User: The target is the bacterial phosphatase KdsC: MSTDELSHRLAAVQLAAFDIDGVFTDGRFYLSDAGVESKAFCTLDGYGIRRALDAGIAVAVISGRQSRAVEIRMAELGVQHVYLGCKDKVAVFETLLAQLKLQASQCAYTGDDVPDLPLLRRAGIAIAVANAHPQVVAECDFVTQWRGGYGAVRDVCDRLLAARDQPAPA
The starting design is a 70-residue minibinder: DRLLEQIISRARRLLAAIRRLEKARRRLRSSNGSSGEARRELREAEHEVWKHRRRLIRLLVEYVAQQAQQ

Structure prediction before any mutation:
Amino acid sequence: MSTDELSHRLAAVQLAAFDIDGVFTDGRFYLSDAGVESKAFCTLDGYGIRRALDAGIAVAVISGRQSRAVEIRMAELGVQHVYLGCKDKVAVFETLLAQLKLQASQCAYTGDDVPDLPLLRRAGIAIAVANAHPQVVAECDFVTQWRGGYGAVRDVCDRLLAARDQPAPA
Amino acid sequence: DRLLEQIISRARRLLAAIRRLEKARRRLRSSNGSSGEARRELREAEHEVWKHRRRLIRLLVEYVAQQAQQ
Repeated sequence: MSTDELSHRLAAVQLAAFDIDGVFTDGRFYLSDAGVESKAFCTLDGYGIRRALDAGIAVAVISGRQSRAVEIRMAELGVQHVYLGCKDKVAVFETLLAQLKLQASQCAYTGDDVPDLPLLRRAGIAIAVANAHPQVVAECDFVTQWRGGYGAVRDVCDRLLAARDQPAPA
Repeated sequence: DRLLEQIISRARRLLAAIRRLEKARRRLRSSNGSSGEARRELREAEHEVWKHRRRLIRLLVEYVAQQAQQ
């Protein structure tokens, strides 16, 4: 079998980390005059996250933006590693790797925009959503088939799980 | 050219990763192959080489495609 080296590397992933805006969402949010933020999440992503968690893949979200909606959604899905309002996403990621006793090669990160580049460069597997900035795409290992807010996170989860079902020869 | 700068930067990182892989191989030989930490370091170094090589190839493909459009 001509097994893609990427597939072998995906099978080793034990932590799937995601940006929120532009990844779980389409990058838009509503902000009222009272400062109340709302976001639209995709139900396909929710199912994908639950399946990944059930398979023993740790899930994290790392966002530069504070959001009560994200807190609620992540709690619904059972995501334990939720980091919002981050000024230094790479520092958060390094702390999380140390906490989980993982190497970067065991982590996939999914992003959409230039501020994600430092973390995408640090992660063992760098993933761009279909709507990602071209500079992000150039630095990533693959691009999701669906855009953020429309199943991109589900695509990542499905690919991680599929890779675990295709054990490498040797 | 911004894409050429990305290519140069990625090539430097690949070279550094290759040097780290060579160092990890020497360390594993010194441990006679028995150190779990040395084996983990070797696997990480191999991953880093794969990562930077793959990303460099993608940048080169994009560069060629960009030039064909001009």
How does it sit?

Model: All structures and outcomes here are computed predictions rather than assay results. The binder has two helices, and the second makes most of the contacts. Its W50 lies against target E5, L6, R9 and I125, while its R54 and R55 form salt bridges with target D141. From the first helix, R10 pairs with target E139.

User: What does R13G+R55E do to the binder?

Model: The modelled interaction gets weaker, and the mutant's pose is uncertain. Binder R13 lay against target R121, while R55 bonded to target D141 and the L120 backbone. Glutamate could repel D141 and glycine could loosen the helix, but their effects can't be separated. The starting design remains the running best.

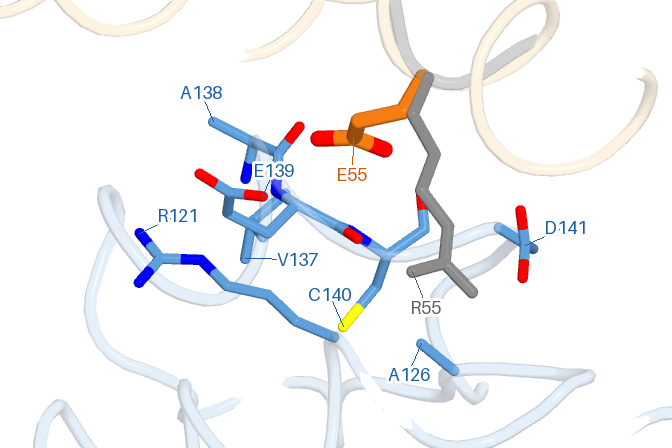
R55E overlaid on the earlier pose near target R121 and D141, with the old side chain gray, the new one orange and target residues blue. The close-ups each come from a single predicted structure, whose polar contacts are dashed; only those that persist from model to model count as bonds in the text.

User: And L59M?

Model: This mutant is expected to be a stronger binder and becomes the running best. Leucine touched target A138, and methionine reaches E139 too, probably because it is longer and more flexible. Binder R55 also settles against target D141.

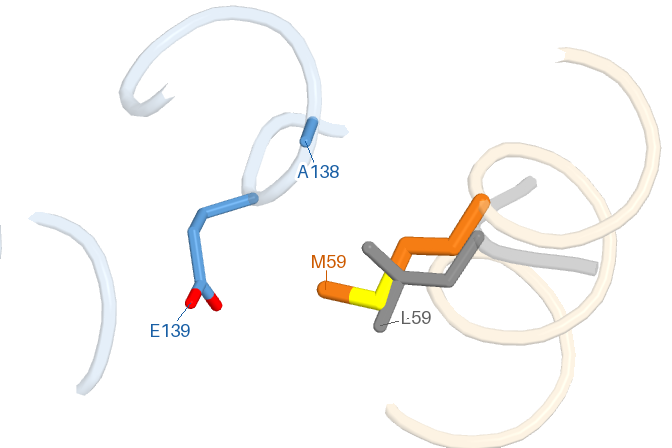
L59M beside target A138 and E139.

User: What about Q6W+W50G+R54F?

Model: The modelled interaction gets stronger, so all three carry forward. Binder position 6 trades a hydrogen bond to target E139 for a broad ring against P134, Q135 and A138. F54 keeps arginine's packing on target L6 and D141 without its polar bonds, while G50 gives up tryptophan's contacts and only grazes target E5. The new nonpolar packing may outweigh those losses, though no single mutation can be credited.

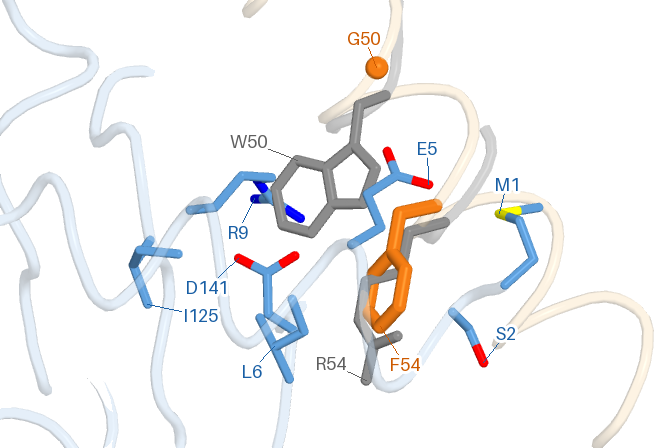
R54F and W50G near target E5, L6, R9 and D141.

User: What happens with W6R?

Model: A much weaker binder is expected, with no reliable pose, so W6 stays. Its ring covered target P134, Q135 and A138, and a flexible, charged arginine is probably a poor substitute on that largely nonpolar patch.

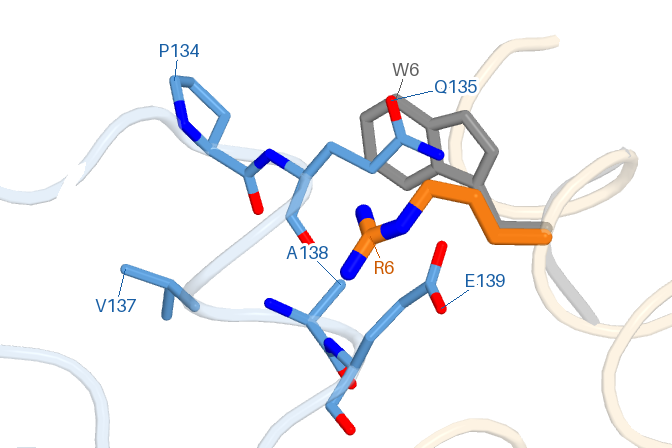
W6R overlaid on the earlier pose near target P134, Q135 and A138.

User: And F54W?

Model: The modelled interaction gets much weaker, and F54 is retained. Tryptophan still touches target L6 and D141, adding M1 and a hydrogen bond to the D141 backbone, while binder K51 loses its bond to the target R122 backbone. The larger ring may shift the helix, but the contacts don't explain so large a drop.

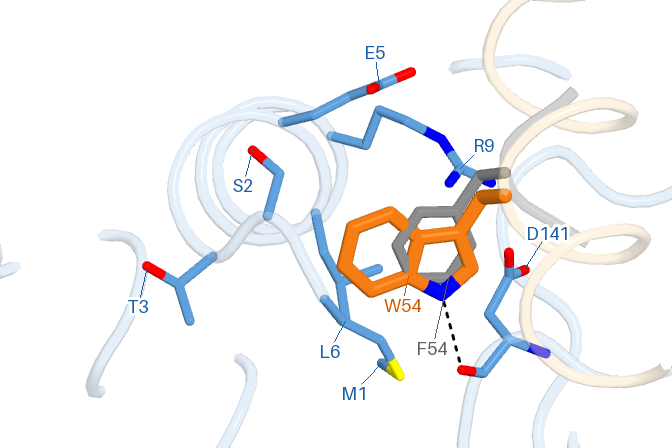
F54W near target M1, L6 and D141.

User: How does H47N fare?

Model: It is expected to be a stronger binder, and N47 joins the running best. Histidine only rested against target S105, whereas asparagine also hydrogen-bonds to it, suggesting that the small amide suits this hydroxyl. Elsewhere, binder E48 gains a salt bridge with target R122, and binder K51 loses contact with target R9.

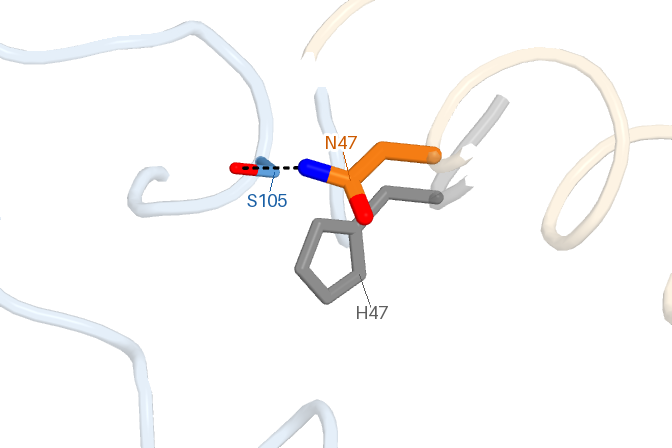
H47N beside target S105.

User: What about G50A+E62M?

Model: Together they strengthen the modelled interaction, and both are kept. Binder E62 had no lasting target contact, but M62 lies against target A138. A50, like glycine, only brushes target E5. Methionine may extend the nonpolar cover and alanine may steady the helix, so either could contribute. Binder K51 regains target R9, while the E48 salt bridge disappears.

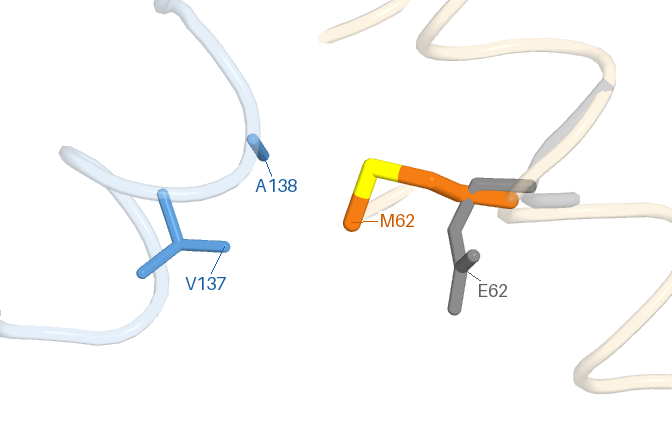
E62M near target V137 and A138.

User: And N47V+F54H?

Model: This mutant is expected to be a much weaker binder, so neither is adopted. Valine touches target S105 but cannot keep asparagine's hydrogen bond. Histidine retains contact with target L6 and D141 and bonds to the D141 backbone, while binder R58 stops packing on D141. A more polar ring may suit L6 poorly, but the mutations aren't tested separately.

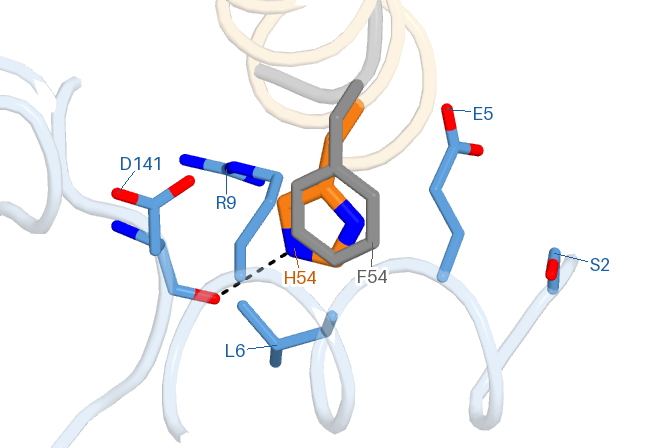
F54H near target L6 and D141.

User: What does R13Q+V61S do?

Model: The modelled interaction gets weaker, leaving the running best unchanged. Binder R13 packed against target R121 despite their like charges, and glutamine hardly reaches it. Neither residue at binder position 61 holds a target contact, though binder R53 loses a salt bridge with target E5. Lost packing may outweigh the relief from repulsion, or serine may destabilize the helix.

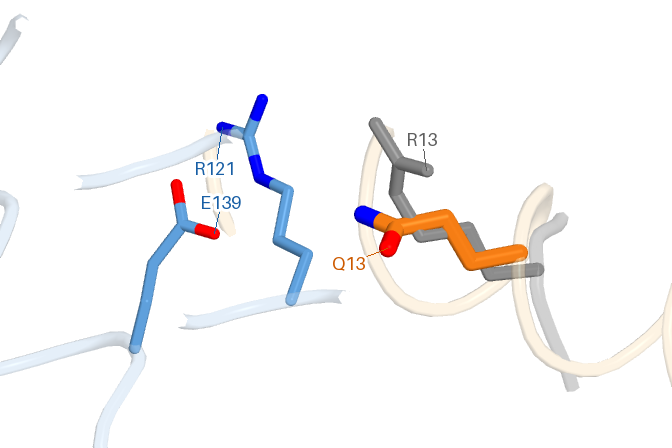
R13Q near target R121 and E139.

User: And R10Q+I57R?

Model: The pair is expected to give a stronger binder and is carried forward. Q10 gives up arginine's bonds to target E139 but removes a positive charge near target R121, and binder R13 now pairs with E139. Binder position 57 swaps packing on target M1 for a salt bridge with target E5, replacing binder R53 there. Better placed charges plausibly help, though each mutation's share is unknown.

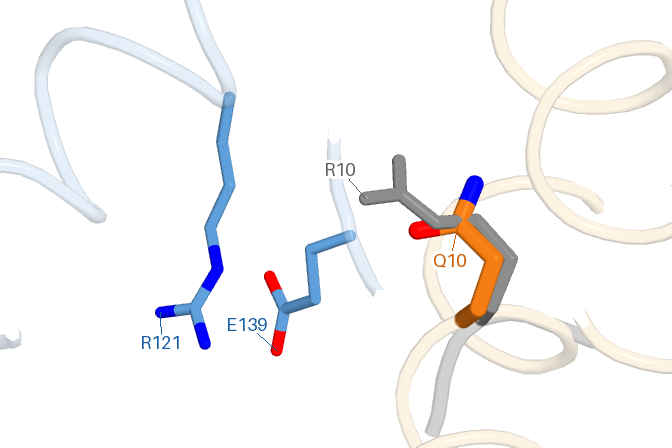
R10Q near target R121 and E139.

User: What about A16Q+R20D?

Model: The modelled interaction is about the same, so the running best stands. Neither binder position has a steady target contact before or after, which probably explains why even a charge reversal is tolerated.

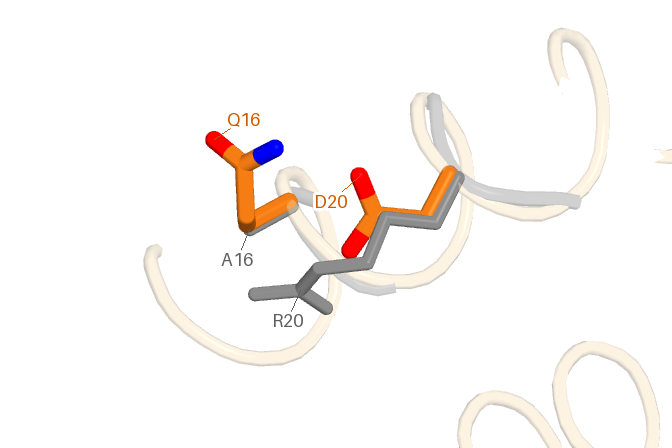
A16Q and R20D, with no target residue close enough to draw.

User: How about I18E+R29E?

Model: Predicted binding is essentially unchanged, and the pair is not kept. The old side chains and the new glutamates all lie away from the target.

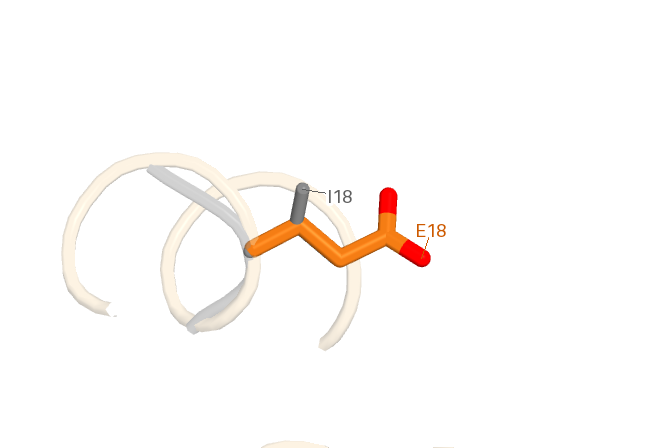
I18E, with no target residue close enough to draw.

User: And A38L?

Model: It is expected to bind about as well, and A38 stays. Leucine, like alanine, finds nothing on the target to pack against. Binder R57 picks up contact with target M1, without evident benefit.

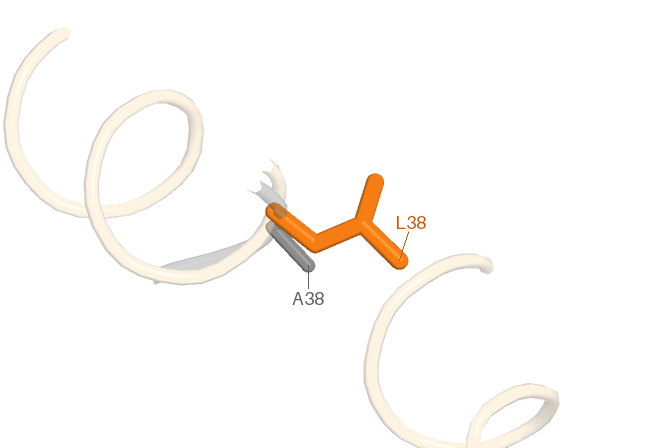
A38L, with no target residue close enough to draw.

User: What does S34R do?

Model: The modelled interaction holds level, so S34 remains. This position is in the binder's loop, where neither serine nor the longer arginine engages the target.

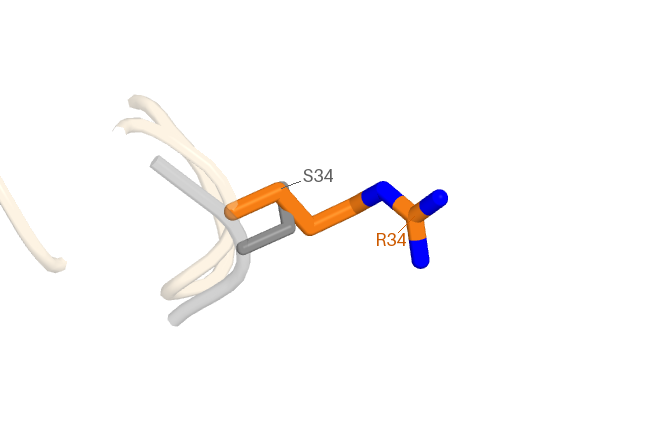
S34R, with no target residue close enough to draw.

User: And N47T+A50I?

Model: This mutant is expected to be neither a stronger nor a weaker binder, and it is set aside. Threonine touches target S105 without asparagine's hydrogen bond, while isoleucine packs on target E5 more fully than alanine. A loss and a gain may cancel, or both may matter little.

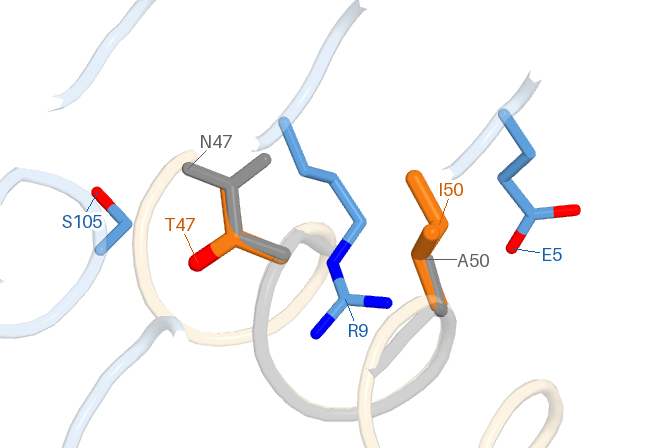
N47T and A50I near target E5, R9 and S105.

User: What about R2P?

Model: The modelled interaction stays much as it is, and R2 is retained. Binder R2 no longer contacts the target in the running best, and neither does proline, which is usually tolerated at the start of a helix.

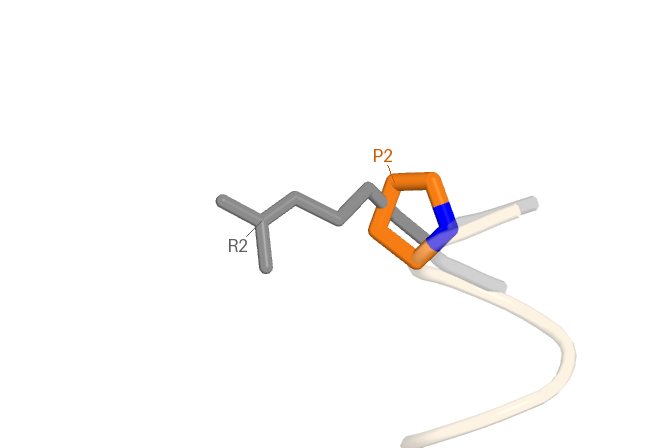
R2P, with no target residue close enough to draw.

User: Which design comes out best overall?

Model: The one carrying Q6W+R10Q+H47N+W50A+R54F+I57R+L59M+E62M is expected to be a much stronger binder than the start, and its interface is predicted with confidence.
Its sequence is: DRLLEWIISQARRLLAAIRRLEKARRRLRSSNGSSGEARRELREAENEVAKHRFRLRRMLVMYVAQQAQQ

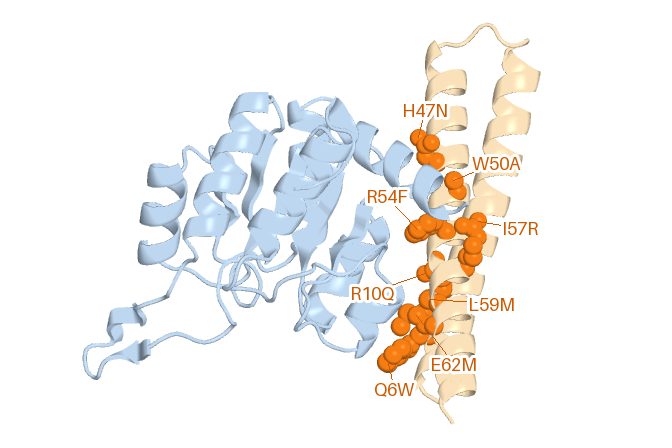
The final complex, with the target pale blue, the binder pale orange and side chains that differ from the start as orange spheres.

User: What does this target want from a binder?

Model: The predictions favor nonpolar cover around target P134, Q135 and A138, with tryptophan at binder position 6 and methionines at 59 and 62 against A138. They also favor phenylalanine at binder position 54, between target L6 and D141.

Long, positive side chains supply much of the rest. Binder R13, R55 and R57 pair with target E139, D141 and E5, respectively. Binder K51 and R55 bond to the target backbone across L120 to A123, and binder R58 does so at V137, A138 and C140. Asparagine at binder position 47 suits target S105, though its hydrogen bond may be dispensable, and position 50 needs no large ring.

The predictions argue against arginine at binder position 6 and tryptophan at 54, despite the latter's extra contacts. Histidine at 54, valine at 47, glutamate at 55, serine at 61 and shorter residues at 13 are suspect only from paired mutations. Changes at binder positions 2, 16, 18, 20, 29, 34 and 38, all clear of the target, bring no predicted gain.